A methionine sat on a helix in the middle of this binding site, with a glutamate next door and a strand on either flank. The site belonged to an acylphosphatase-like domain-containing protein from Hyphomicrobiales, and our binder was a nanobody.

The target sequence was: MHNHYSTDVEGGAPVRRRYAISGRLEVASYLEFVAERARWLDIRGWVSADGSAVTLVAAGPEALVGALEMACTLGPLEALVETIEAVDEAGPVGNGFEVRGGVSR

The starting nanobody was: ELQLVESGGGLVQAGGSLTVSCAASGRTSNINIMGWSRQAPGKERELVAGIFDSGMTLYADSVKGRFTISRDNAKNTLYLQMNSLKPEDTAMYYCAAARRDYRSPSTYKALIYWGQGTQVTVSG

In silico complex, binder last:
């Protein structure tokens, strides 16, 4: 499977953006989908869920964070994303990208 | 509300070309992202291509070099030019758009809209 993405724009200024994602989501599979796409794009941060509410923190060049947002919006399999709320944040993020809160729910 | 209507799907031979279109109508202000996803029989829906209102594009590697996404912001119409089509490109192609309602320069809510899809079938 060749689900790697390409963008025609270099990275841009670094951003850290927090997203609240809502819709008809299969939460465990959605979190793994988001994490896979974030790693493909070399985005740092994390994704978690509290019930059906998904929170994503993504840090990296603005163009690549935008690409992750686009993938999260347009590519979900069995999920229907209905709204995404976003806010830019300051502050550090760790290395890599992680799923918090896991699939055990 | 914002409505998306795809058109241009059809039957085409392998190696051929096809353009699909998506017209946005209704509440069209601040459409920041538009894009195409596709779903083939027995497979998961996958992102094909997307475009920001800035012109930045993103393509799945499986279509890069063969497909071109473009957007006419004045007409609120999205296009996907598909060249060098292969049988594995056979799928229902869905248009999607995200409309942003900004609360501040750094805070927004995006509402997501999907079209009904247009079928592309590649034979041979």
């Amino acid at each position: 499977m060749h689900n790697h993405y390409s963008t025609d724009v270099e990275g841009g200024a670094p951003v850290r953006r927090r997203y609240a994602i809502s819709g008809r989501l299969e939460v465990a599979s959605y979190l793994e989908f988001v994490a896979e796409r974030a790693r493909w794009l070399d985005i740092r941060g994390w994704v978690s869920a509290d019930g059906s509410a998904v929170t994503l923190v993504a840090a990296g060049p603005e163009a690549l964070v935008g690409a992750l947002e686009m993938a999260c919006t347009l590519g979900p399999l069995e999920a229907l994303v209905e709204t995404i709320e976003a806010v830019d944040e300051a502050g550090p993020v760790g290395n890599g990208f992680e799923v918090r809160g896991g699939v055990s729910r | 509300e914002l409505q998306l209507v795809e058109s241009g799907g059809g039957l085409v031979q392998a190696g051929g070309s096809l353009t699909v279109s998506c017209a946005a109508s209704g509440r069209t202000s601040n459409i920041n992202i538009m894009g195409w996803s596709r779903q083939a029989p027995g497979k998961e829906r996958e992102l094909v291509a997307g475009i920001f209102d800035s012109g930045m594009t993103l393509y799945a590697d499986s279509v890069k070099g063969r497909f071109t996404i473009s957007r006419d912001n004045a007409k609120n119409t999205l296009y996907l030019q598909m060249n060098s089509l292969k049988p594995e490109d056979t799928a229902m192609y869905y248009c999607a758009a995200a409309r942003r309602d900004y609360r501040s320069p750094s805070t927004y809510k995006a509402l997501i809209y999907w079209g009904q899809g247009t079928q592309v079938t590649v034979s041979g």

Every structure and every effect on binding here was predicted by computer, not measured. Residues were numbered sequentially along each chain, without an antibody scheme.

Let's get our bearings. The nanobody's second binding loop, CDR2, ran beside target residues S6 to D8, while its third, CDR3, paired with the target strand from E82 to D88. Between them, binder side chains met the helix carrying that methionine, M70, and its neighbour E69. Each variant was compared with the parent sequence, meaning the best design up to that point, and its edits were kept only if it did better.

## Variant 1: A110Y

We begin in CDR3 with A110Y, and the modelled interface deteriorated. Tyrosine kept alanine's backbone hydrogen bond to target I84, packed against I84 and E69, and hydrogen-bonded to E69. Meanwhile, binder I33 lost its packing on E69. The ring may have crowded this region, so the added contacts were no guarantee of a better fit.

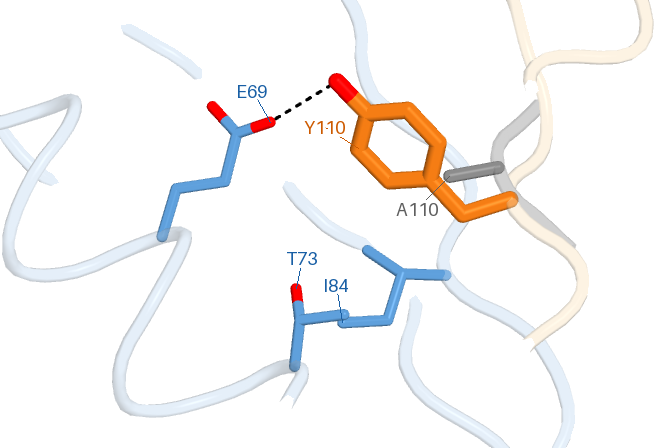
A110Y is shown with the old side chain in gray, the new one in orange, and target E69, T73 and I84 in blue. Only one of the repeated predictions is pictured each time, with dashes for its possible hydrogen bonds; some don't hold up in repeat predictions, and the text doesn't count them.

## Variant 2: T57Q, Y108H, I112K

With T57Q in CDR2 and Y108H and I112K in CDR3, the modelled interface deteriorated sharply. The old residues had made backbone hydrogen bonds to target D8, A86 and E82, respectively, and these all disappeared. The lysine bonded instead to the backbone of target L74 and A79. Loosened pairing on both flanks was a plausible cause, though no single edit could be blamed.

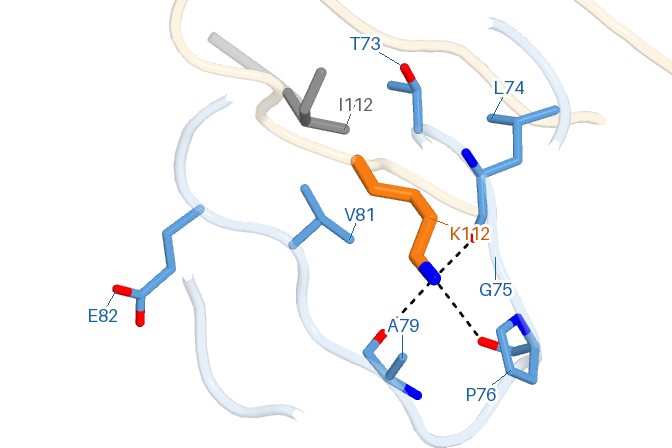
I112K is shown with target T73, L74, A79, V81 and E82.

## Variant 3: M56F, S106T, L111T

Combining M56F in CDR2 with S106T and L111T in CDR3 left the modelled interface essentially unchanged. Methionine had rested on target V9 and A63, whereas phenylalanine only grazed T7 and A63. Binder T106 preserved serine's contacts with target D88, and T111 drew back from target T83. Either these losses mattered little or the edits offset one another.

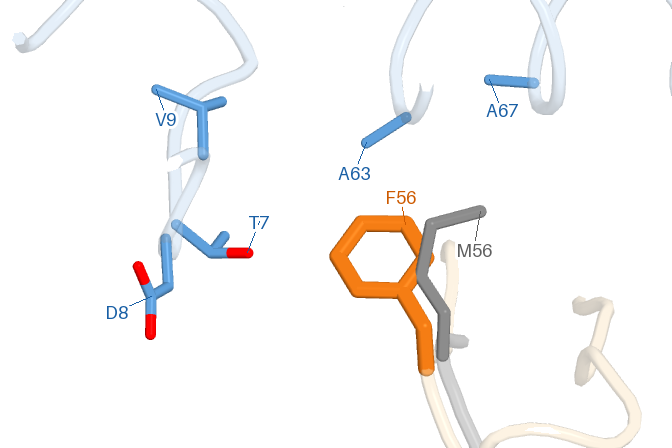
M56F appears beside target T7, V9 and A63.

## Variant 4: Y59H

The modelled interface held steady under Y59H, in CDR2. Histidine made the same backbone hydrogen bond to target S6 as tyrosine. A bond between main chains needs no particular ring, which probably explained the tolerance.

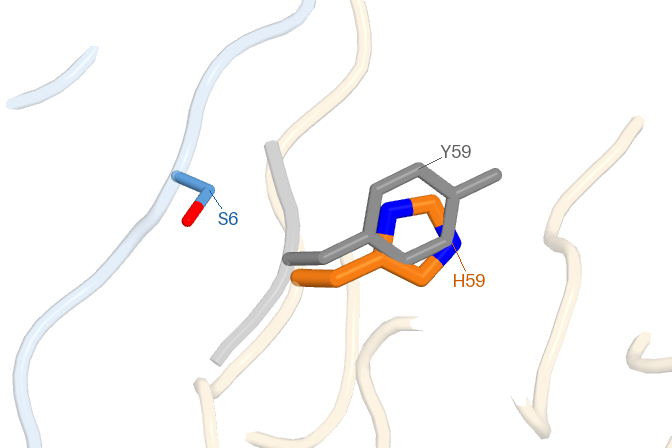
Y59H is drawn next to target S6.

## Variant 5: I33T, T57K, I112H

This variant put an edit in each loop, I33T, T57K and I112H, and the modelled interface stayed about level. Threonine at 33 kept target M70 but let go of E69, while lysine at 57 preserved the backbone pairing with target D8. Histidine still lay against target T73, V81 and E82, trading the backbone bond with E82 for a hydrogen bond to the backbone of V81. Much of the footprint survived, perhaps enough to absorb the more polar side chains.

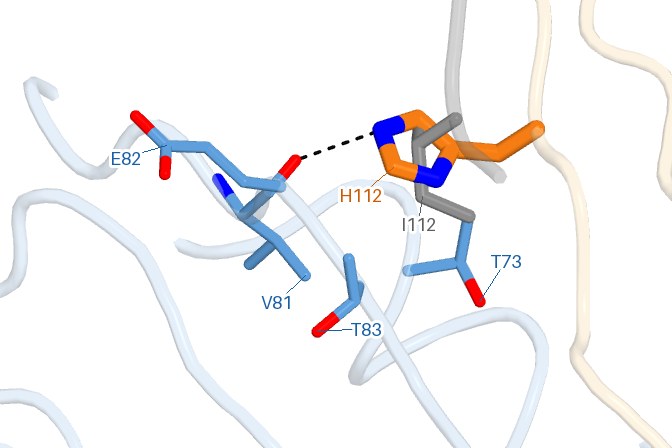
I112H is shown among target T73, V81, E82 and T83.

## Variant 6: L58I

L58I moved a branch point in a CDR2 side chain, and the modelled interface deteriorated. Leucine had bridged target Y5, on the strand, to A67 and M70, on the helix. Isoleucine retained only A67. Both are similarly hydrophobic, so shape was the likely issue: branching nearer the backbone seemed to spoil that bridge.

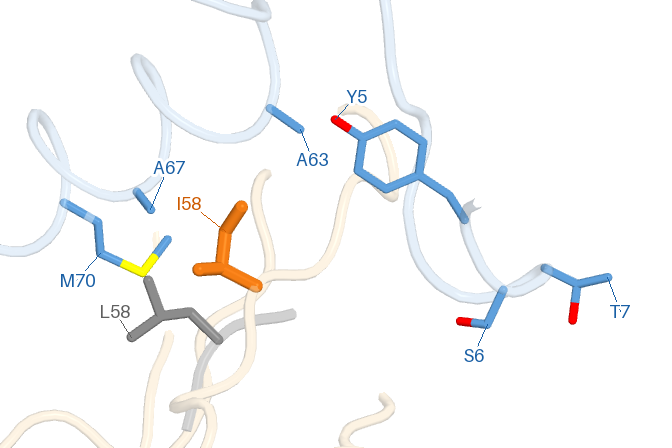
L58I appears with target Y5, A67 and M70.

## Variant 7: L58K

At the same position came L58K, under which the modelled interface also deteriorated. Lysine reached target Y5 and A67 but missed M70, and neighbouring binder T57 lost its backbone pairing with target D8. A charge may have been unwelcome on this greasy patch. Notice, though, that both replacements gave up M70, suggesting that leucine's fit there mattered.

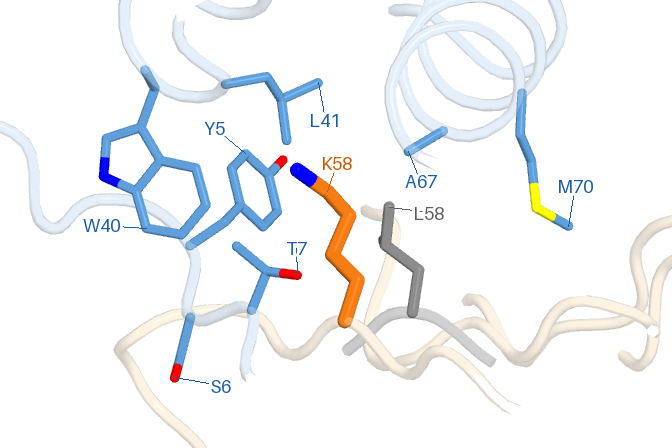
L58K is drawn with target Y5, A67 and M70.

## Variant 8: G55F

G55F added a ring to CDR2, with no appreciable change in the modelled interface. Glycine had only brushed target D8, while phenylalanine settled against V9. However, binder T57 and Y59 lost their backbone bonds to target D8 and S6, so the hydrophobic gain may have been paid for in strand pairing.

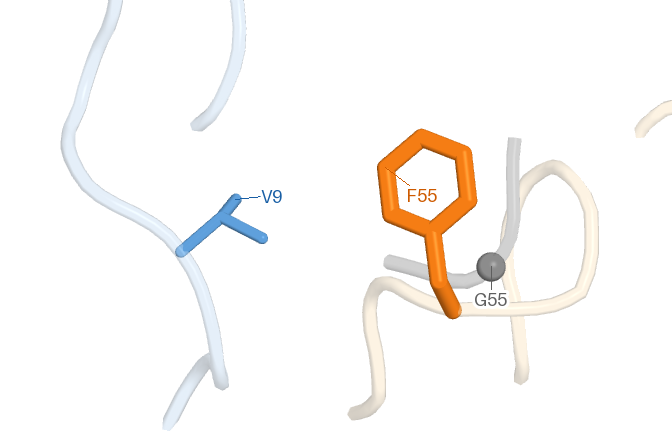
G55F is shown beside target V9.

## Variant 9: T107W

After T107W, in CDR3, the modelled interface was much as before. Tryptophan kept threonine's contact with target V87 and added packing and a hydrogen bond to E85. Binder K109 lost its own packing on E85, so perhaps one residue had simply taken over from another.

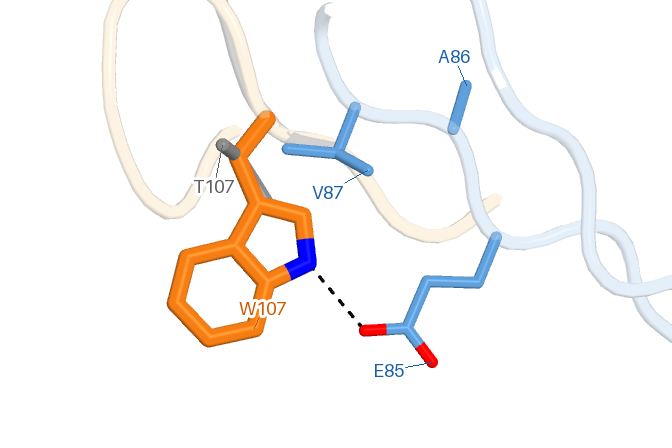
T107W appears alongside target E85, A86 and V87.

## Variant 10: L111T

Next came the CDR3 edit L111T on its own, and the modelled interface improved. Leucine had leaned on target T83, whereas threonine scarcely reached E82. Elsewhere, binder T57 and K64 lost contacts too, so the contacts did not explain the gain. A small polar residue that favors strands may have suited this position, although the same edit had brought no net benefit alongside M56F and S106T. L111T entered the parent sequence.

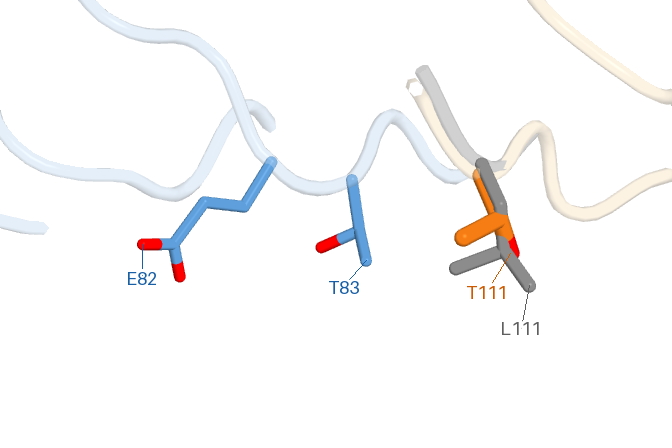
L111T is drawn with target E82 and T83.

## Variant 11: Y59R, S106G, T107S

Y59R in CDR2 arrived with S106G and T107S in CDR3, and together they improved the modelled interface. In the current parent sequence, Y59 only skimmed target H4 and Y5. With arginine, the backbone bond to target S6 returned, and binder D61 also bonded to S6. The smaller CDR3 residues shed packing on target D88 and V87, while G106 kept the backbone bond to D88. Restored pairing may have helped, but the credit belonged to the set, and all three edits were carried forward.

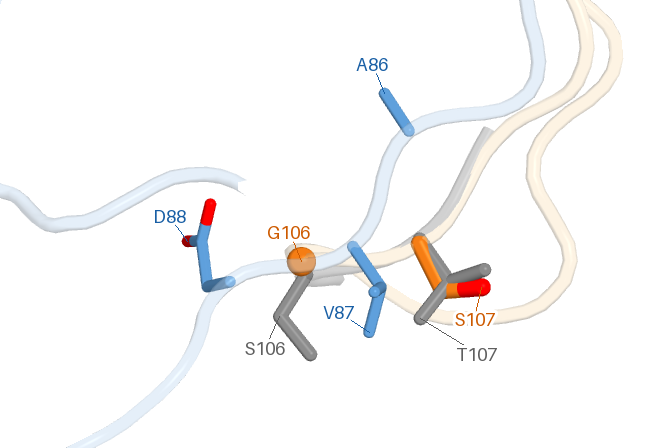
S106G and T107S are shown with target A86, V87 and D88.

## Variant 12: I112L

The modelled interface deteriorated with I112L, in CDR3. Isoleucine had touched target T73 on the helix and V81 through I84 on the strand. Leucine kept the backbone bond to E82 but packed only against T73 and V81. Its shape apparently fitted the junction of helix and strand less well, reversing the preference we saw at binder position 58.

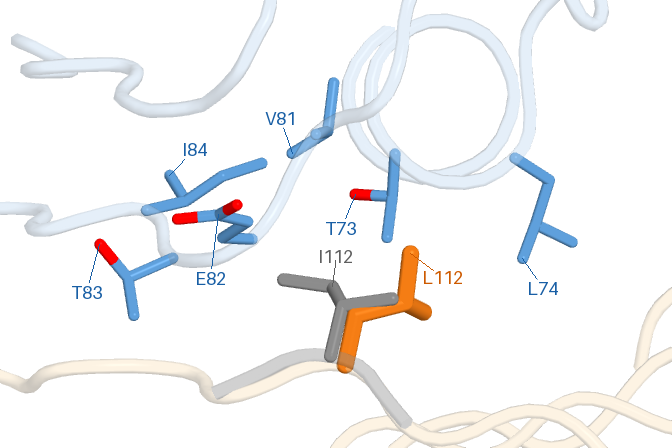
I112L appears among target T73, V81, E82, T83 and I84.

## Variant 13: I33V

I33V trimmed a carbon from CDR1, and the modelled interface deteriorated markedly. Valine held on to target M70 but lost E69, and binder I112 slipped off target T83. It was tempting to blame the shorter reach, yet threonine had also lost E69 in variant 5, among other edits, without a net penalty. The contacts left the size of this drop unexplained.

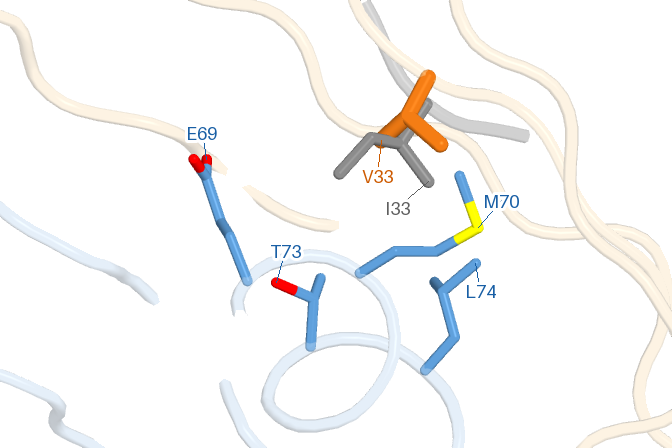
I33V is shown with target E69, M70, T73 and L74.

## Variant 14: F52N

When F52N replaced a CDR2 ring with a small amide, the modelled interface improved. Phenylalanine had pressed against target G66 and M70, while asparagine hardly met M70. Binder I33 gained packing on target L74, and binder M56 now lay against M70. Removing the ring may have let these neighbours settle onto the helix. F52N joined the parent sequence.

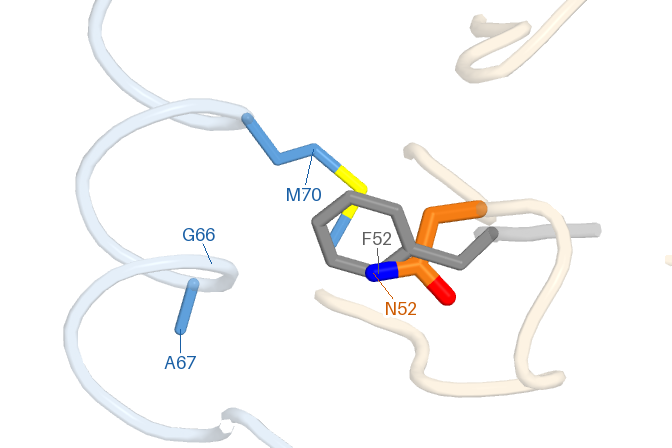
F52N is drawn beside target G66, A67 and M70.

## Variant 15: Y108F

Y108F removed a hydroxyl from CDR3 and made little difference to the modelled interface. The hydrogen bond and packing with target E69 went, while the backbone bond and packing with A86 remained. The hydroxyl seemed dispensable, at least while binder R100 still formed a salt bridge to E69.

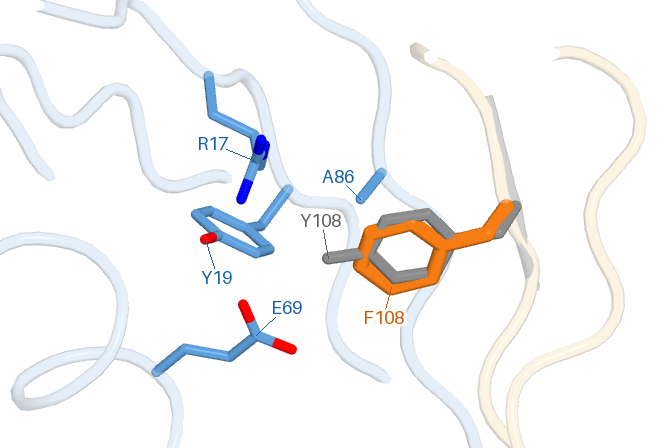
Y108F appears with target R17, Y19, E69 and A86.

## Variant 16: R100K, Y108F, A110N

With R100K, Y108F and A110N together in CDR3, the modelled interface deteriorated. Arginine had formed the salt bridge to target E69, despite lying near the positive R17, whereas lysine found no lasting contact. Phenylalanine lay against target R17, E69 and A86, and asparagine hydrogen-bonded to E69 while keeping the backbone bond to I84. Since Y108F alone had been neutral, suspicion fell on the lost salt bridge or the extra bulk at 110, which this variant could not separate.

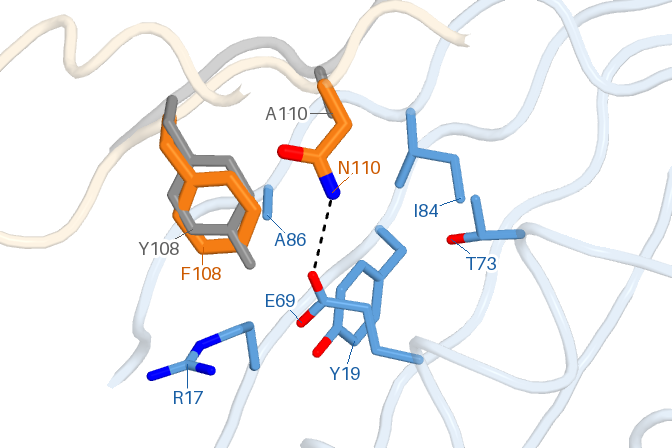
Y108F and A110N are shown with target R17, E69, I84 and A86.

## The design and its lessons

The best design overall was variant 14, carrying F52N, Y59R, S106G, T107S and L111T. Its modelled interface was greatly improved over the start and was predicted with confidence.

Its sequence was: ELQLVESGGGLVQAGGSLTVSCAASGRTSNINIMGWSRQAPGKERELVAGINDSGMTLRADSVKGRFTISRDNAKNTLYLQMNSLKPEDTAMYYCAAARRDYRSPGSYKATIYWGQGTQVTVSG

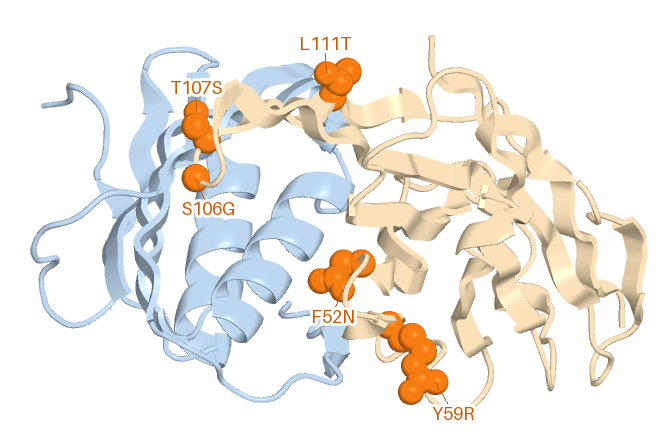
The whole final complex is shown with the target in pale blue, the binder in pale orange, and side chains that differ from the start as orange spheres.

So what did this target want from a binder? On the flanks, the predictions favored backbone pairing: binder T57 and R59 with target D8 and S6, and binder G106, Y108, A110 and I112 with target D88, A86, I84 and E82. Small residues served at 106 and 107, threonine beat leucine at 111, and either tyrosine or phenylalanine suited 108.

In the middle, they favored hydrophobic side chains of particular shapes: isoleucine at binder 33 against the target helix, leucine at 58 spanning target Y5 and M70, and isoleucine at 112 between helix and strand. Around these, they preferred a small polar asparagine at 52, and the best design retained arginine at 100 opposite target E69.

The predictions argued against phenylalanine at 52, bulk in place of alanine at 110, and combinations that loosened both flanks at once. They also warned against treating similar side chains as interchangeable, since valine at 33, isoleucine at 58 and leucine at 112 each made the modelled interface deteriorate.